The target is a bacterial acetyltransferase.

Target sequence: MNIKPELDVTSDEHAAITALRNDAFPDHQVARSYYKQLPHMRALEYRDGRLVGYLGLDYRVMRVGESIFKVLGVIDFCVAKTHQGQGIGSAMLSELCEYSQRRDVDFIILISDLAKFYTDRGFRQIHAPSAWLRLHEHRNFGVAFEDLDDLLVKPISGKRWEPGYVDWLGYLF

Starting minibinder: NPEARETARGFTAAAKAALEKIGKDRKKKRVFAKKAVKVIKRLKEKYKGDPEAQEILQDIKAYIMGVSQSNPYNDGIL

All structures and binding effects described here were predicted by computation, not measured in a laboratory.

## Variant 1: Tyr73→Arg

Tyr73→Arg was expected to strengthen the complex. In the binder's C-terminal loop, tyrosine had rested against the target's Ile111. Arginine instead formed salt bridges with target Asp113 and Asp150, plus a backbone hydrogen bond to Ser112. Matching this acidic patch probably outweighed the hydrogen bonds lost by binder Asn74 and Asp75. The variant became the incumbent, the best design so far.

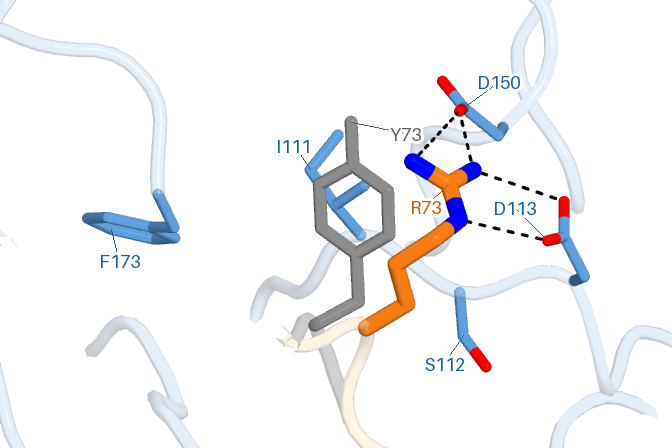
Tyr73→Arg near target Ile111, Asp113 and Asp150, with the old side chain gray, the new one orange and target residues blue. In every panel, a dashed line is a polar contact in that particular model; the text counts only contacts that most of the models share.

## Variant 2: Val67→Glu + Ser70→Gln

Val67→Glu + Ser70→Gln sent predicted binding sharply downward. Glutamate in the binder's third helix only grazed target Arg134, as valine had, while glutamine in the loop kept serine's hydrogen bonds to target His28 and Tyr35. Some contacts shifted elsewhere, but nothing clearly explained so large a drop.

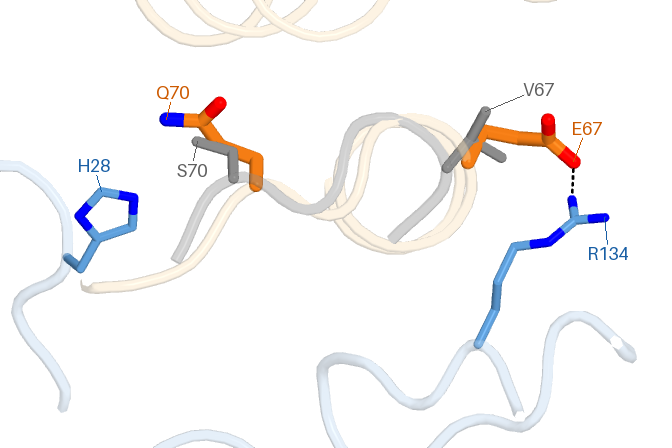
Val67→Glu + Ser70→Gln with target His28 and Arg134.

## Variant 3: Asn71→Lys

The bottom line on Asn71→Lys was much poorer predicted binding. The loop asparagine had nestled against target Tyr35 and Lys36 and hydrogen-bonded to the backbone of Phe173. Lysine touched Phe173 but gave up that bond and the other packing, which may have been costly in this design.

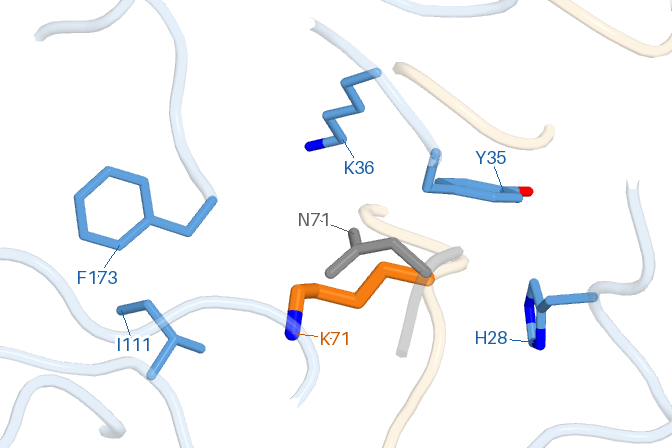
Asn71→Lys among target His28, Tyr35, Lys36 and Phe173.

## Variant 4: Ile77→Leu

For Ile77→Leu, the computed verdict was roughly neutral. Near the binder's tip, leucine retained contact with target Phe77, Cys78 and Phe117 but lost Val79 and Leu114. This hydrophobic patch seemed to accept either shape, and the incumbent stayed.

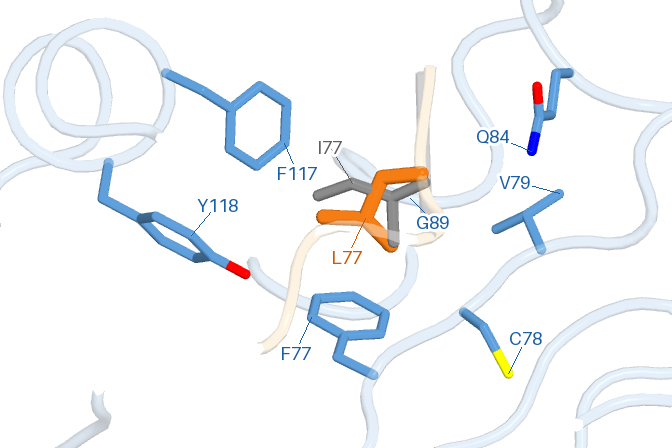
Ile77→Leu beside target Phe77, Cys78, Val79 and Phe117.

## Variant 5: Arg30→Lys + Asp75→Leu

The Arg30→Lys + Asp75→Leu variant showed far poorer modelled binding. Position 30, in the binder's second helix, switched its salt bridge from target Asp113 to Asp150. Loop position 75 traded packing against target Leu114 for a backbone hydrogen bond with Phe77. Binder Ser70 and Asn71 also rearranged their contacts, suggesting a disturbed loop, though neither substitution could be blamed alone.

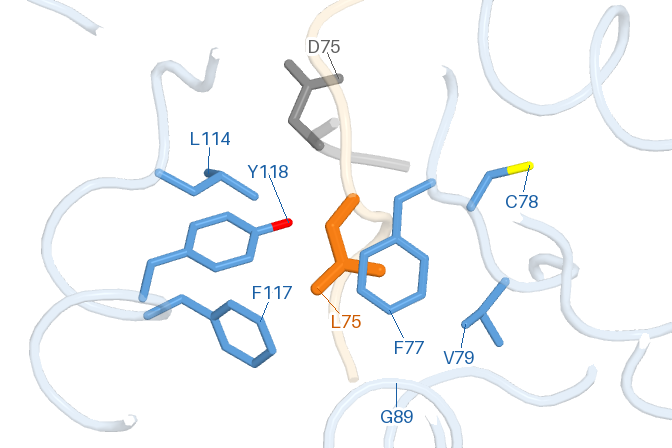
Asp75→Leu with target Phe77, Leu114 and Phe117.

## Variant 6: Pro72→His

Pro72→His was expected to weaken the complex greatly. The loop proline had sat against target Phe25, His28, Tyr35 and Asp76, whereas the histidine variant could not be placed reliably. Proline restricts the backbone and offers a compact ring to aromatic neighbours, and either property may have mattered.

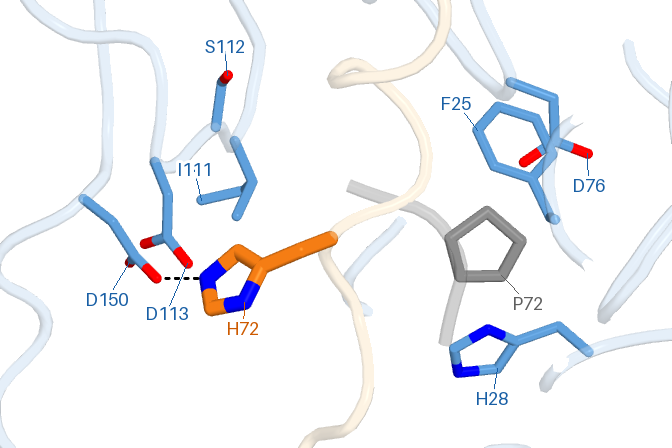
Pro72→His with target Phe25, His28 and Asp76.

## Variant 7: Pro72→Met + Leu78→Asn

With Pro72→Met + Leu78→Asn, predicted binding fell steeply. The pair removed both the proline and the binder's terminal leucine, which had lain against target Leu114 and Phe117. No trustworthy arrangement emerged, so greater loop flexibility and lost hydrophobic contact were only possible explanations.

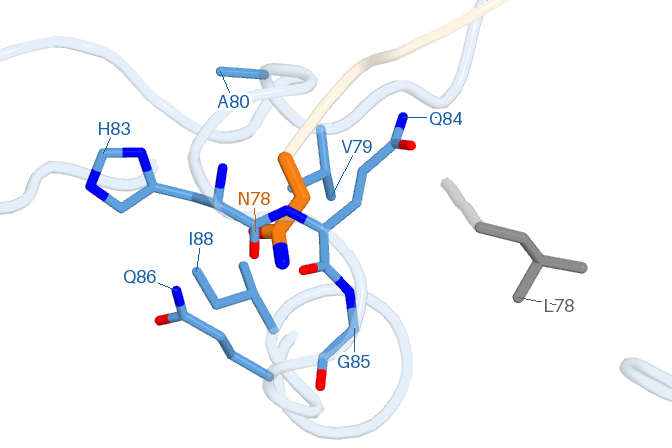
Leu78→Asn near target Val79, Gln84 and Gly85, with the variant laid onto the earlier design's pose.

## Variant 8: Pro72→Tyr

Pro72→Tyr came down to much poorer predicted binding. Tyrosine merely brushed target His28 and reproduced none of proline's close packing. Binder residues 70, 71 and 73 also lost backbone hydrogen bonds, as though the larger ring had unsettled the surrounding loop.

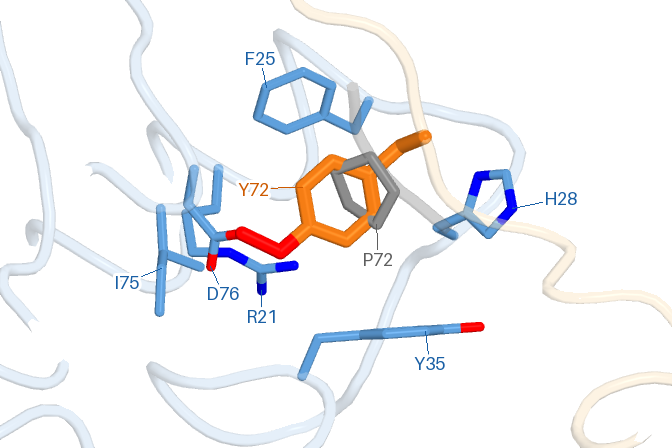
Pro72→Tyr among target Phe25, His28, Tyr35 and Asp76.

## Variant 9: Arg73→Lys

The computed verdict on Arg73→Lys was destabilizing for binding. Lysine kept the salt bridges to target Asp113 and Asp150, and neighbouring loop residues regained hydrogen bonds. However, binder Ala62 lost contact with target Phe141, and binder Ser70 with target Tyr35. This mixed picture did not explain the result, but positive charge alone appeared insufficient.

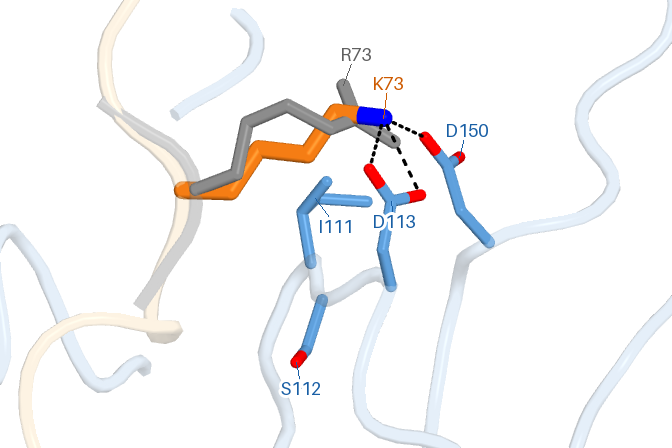
Arg73→Lys beside target Ile111, Ser112, Asp113 and Asp150.

## Variant 10: Gln69→Asp + Ile77→Leu

The Gln69→Asp + Ile77→Leu variant showed better predicted binding. Just past the binder's third helix, aspartate preserved glutamine's hydrogen bond to target Trp132 and contact with Leu172. It added packing against target Trp132 and Arg134 and a salt bridge to that arginine, despite the target's acidic Glu146 nearby.

Binder Leu77 made the same contacts as in variant 4, where it had been about neutral alone, so Asp69 probably supplied the gain. Both substitutions entered the incumbent.

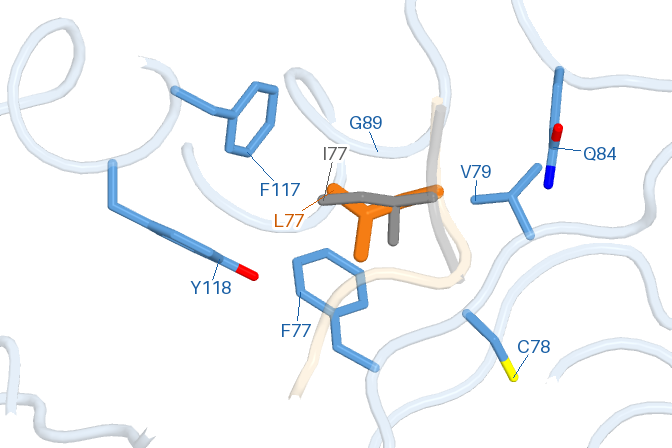
Ile77→Leu with target Phe77, Cys78, Val79 and Phe117.

## Variant 11: Pro72→Tyr

On the updated incumbent, Pro72→Tyr was expected to weaken the complex. This time tyrosine kept proline's packing partners, reached target Arg21 and hydrogen-bonded to the backbone of target His28. Yet binder Asn71 lost its hold on target His28 and Tyr35. The added contacts may not have repaid the loss of proline's control over loop shape.

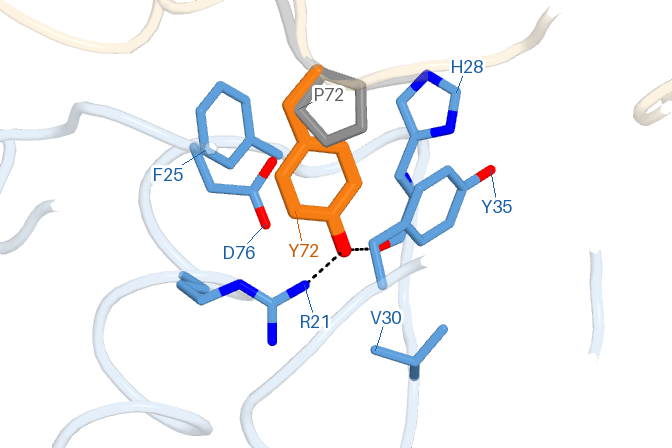
Pro72→Tyr near target Arg21, Phe25, His28 and Tyr35.

## Variant 12: Arg30→Asn + Leu78→Ile

Arg30→Asn + Leu78→Ile moved predicted binding downward. Arginine had been bridging to target Asp150 in this incumbent, while the shorter, neutral asparagine found no lasting partner. At the binder's end, isoleucine touched target Leu114 as leucine had. The missing charge was a plausible cause, but was not tested alone.

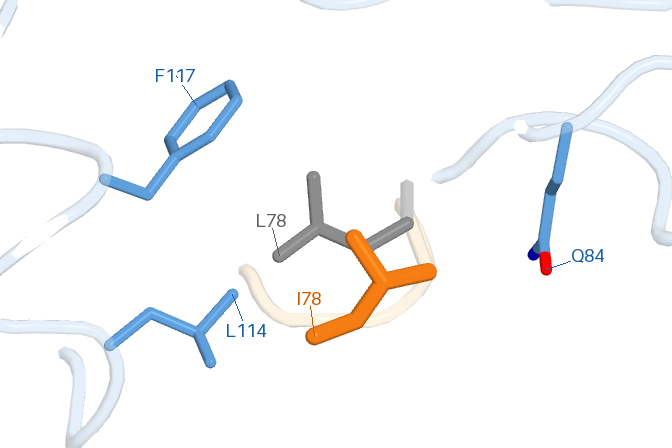
Leu78→Ile beside target Gln84, Leu114 and Phe117.

## Variant 13: Val67→Trp

The upshot of Val67→Trp was poorer modelled binding. Tryptophan lay against target Arg134 and Phe141, but valine's backbone hydrogen bond to Arg134 disappeared. Along the same binder helix, Asp59 lost its salt bridge to target Arg139, and Tyr63 its contact with target Phe141. The bulky ring may have shifted how the helix sat.

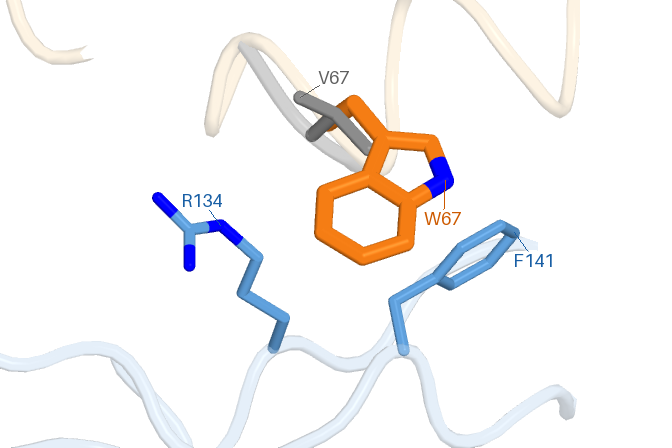
Val67→Trp with target Arg134 and Phe141.

## Variant 14: Arg26→Lys

Arg26→Lys was computed to be destabilizing for binding. In the binder's second helix, arginine had paired with target Asp150, and lysine paired with both Asp149 and Asp150. The cost may have lain elsewhere: binder Asp75 came close to the like-charged target Asp113, and binder Asn71 lost its packing against target Tyr35.

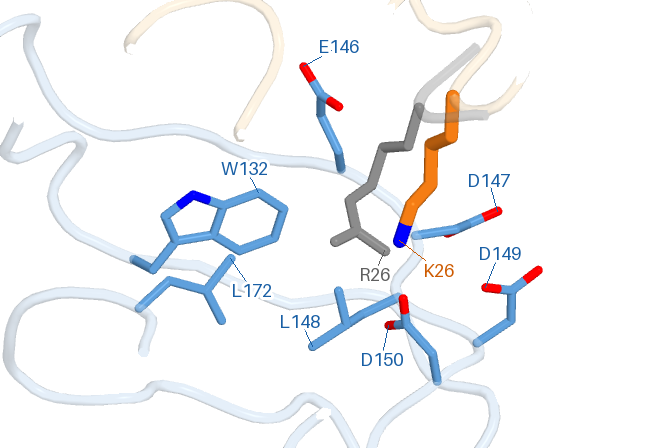
Arg26→Lys near target Leu148, Asp149 and Asp150.

## Variant 15: Gly66→Ala + Asn71→Lys

The Gly66→Ala + Asn71→Lys variant showed better predicted binding and became the incumbent. Glycine in the third helix had hardly reached the target. Alanine, which generally favors helices, settled against target His136 and Phe141 and made a backbone hydrogen bond to Arg134. In the loop, lysine exchanged target Tyr35 and Lys36 for Ile111, keeping contact with Phe173 but losing the hydrogen bond to it.

Since Asn71→Lys alone had fared badly, alanine was the likelier contributor. That earlier test used a different incumbent, however, so the credit remained uncertain.

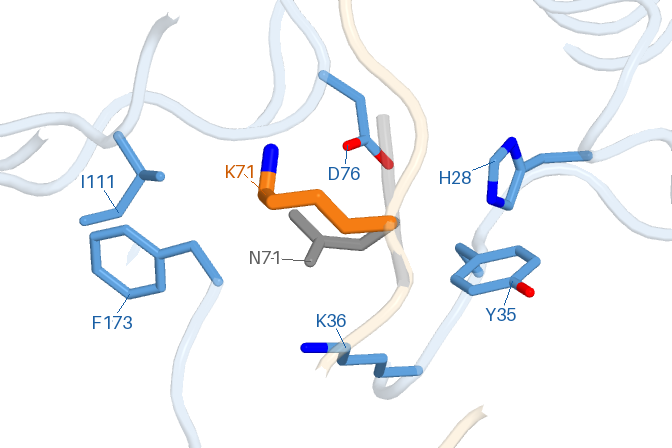
Asn71→Lys among target Tyr35, Lys36, Ile111 and Phe173.

## Variant 16: Lys71→Gly + Leu77→Val

Lys71→Gly + Leu77→Val was expected to leave the complex about as stable as before. Glycine kept the backbone hydrogen bond to target His28 while shedding contact with Ile111 and Phe173. Valine touched target Phe77 and Phe117, whereas the incumbent's leucine had moved to target Gln84. Gains and losses may have cancelled, and neither substitution was kept.

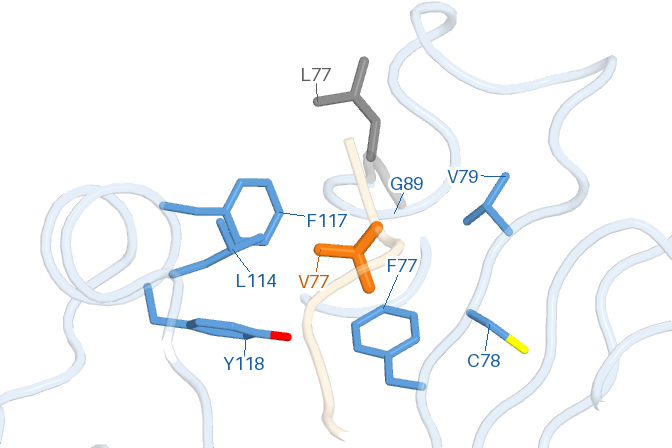
Leu77→Val near target Phe77 and Phe117, with the old binder laid onto the new pose.

## Variant 17: Arg30→Tyr + Gly76→Asn

For Arg30→Tyr + Gly76→Asn, the predicted direction of binding was downward. Tyrosine forfeited arginine's salt bridge to target Asp113 and made no persistent contact. The loop asparagine only skimmed target Ala24, Gln84 and Leu114, adding little over glycine. Lost charge or lost backbone freedom could each have contributed.

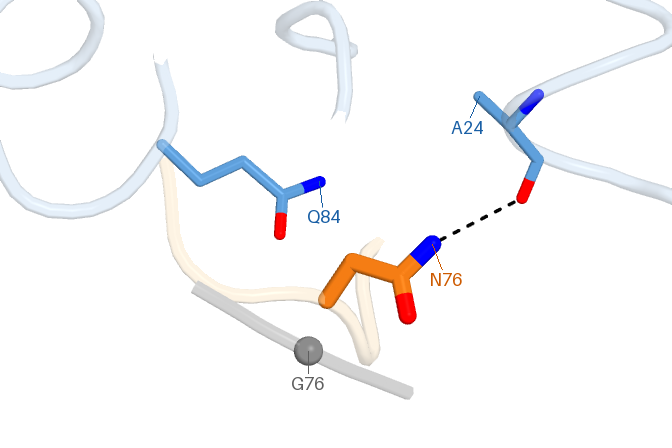
Gly76→Asn with target Ala24 and Gln84.

## Variant 18: Ala62→Asp + Pro72→His

The bottom line on Ala62→Asp + Pro72→His was poorer predicted binding. In the third helix, aspartate stayed against target Glu137 but traded Phe141 for His136. Histidine retained proline's partners and hydrogen-bonded to target Asp76, while binder Lys71 lost its backbone bond to target His28. Placing an acid beside glutamate, loosening the loop, or both might have been responsible.

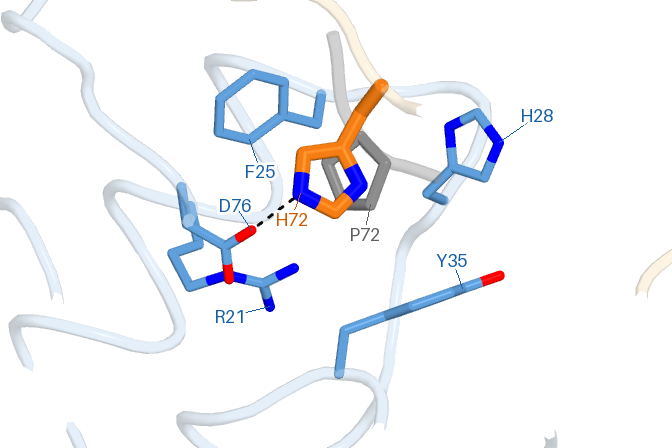
Pro72→His among target Phe25, His28, Tyr35 and Asp76.

## What the predictions favor

The best design overall was variant 15, carrying Gly66→Ala + Gln69→Asp + Asn71→Lys + Tyr73→Arg + Ile77→Leu. It was predicted to bind far better than the starting design, with a confidently modelled interface.

Final sequence: NPEARETARGFTAAAKAALEKIGKDRKKKRVFAKKAVKVIKRLKEKYKGDPEAQEILQDIKAYIMAVSDSKPRNDGLL

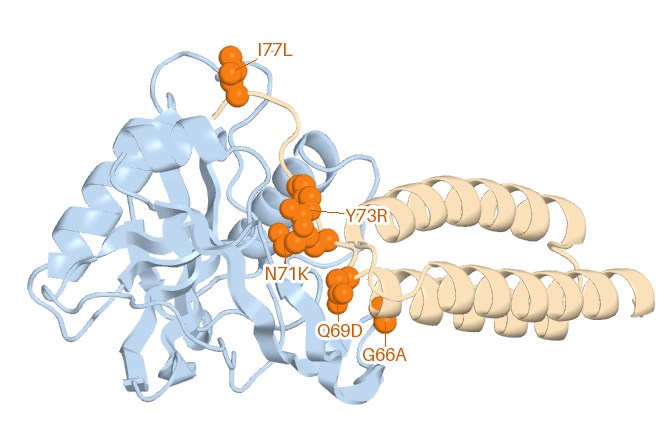
The final complex, with the target pale blue, the binder pale orange and side chains that differ from the start as orange spheres.

In the binder's C-terminal loop, the predictions favored aspartate at 69 beside target Trp132 and Arg134, proline at 72 against target Phe25, His28 and Tyr35, and arginine at 73 bridging target Asp113 and Asp150. Position 77 accepted similar hydrophobic side chains, and Leu78 covered the patch around target Phe77, Leu114 and Phe117. The choice at 71 appeared to depend on the rest of the design.

On the second helix, they favored arginines at 26 and 30 facing target Asp149, Asp150 and Asp113, although position 30 was only changed alongside other substitutions. On the third, small alanines at 62 and 66 appeared to suit the surface around target Phe141, again on evidence from paired changes.

The predictions argued against replacing Pro72, putting tryptophan at 67, or treating lysine as equivalent to arginine at 26 or 73. Several such substitutions gained contacts locally while others slipped away, so the favored side chains were those that matched the target's charge and shape while leaving the rest of the interface well seated.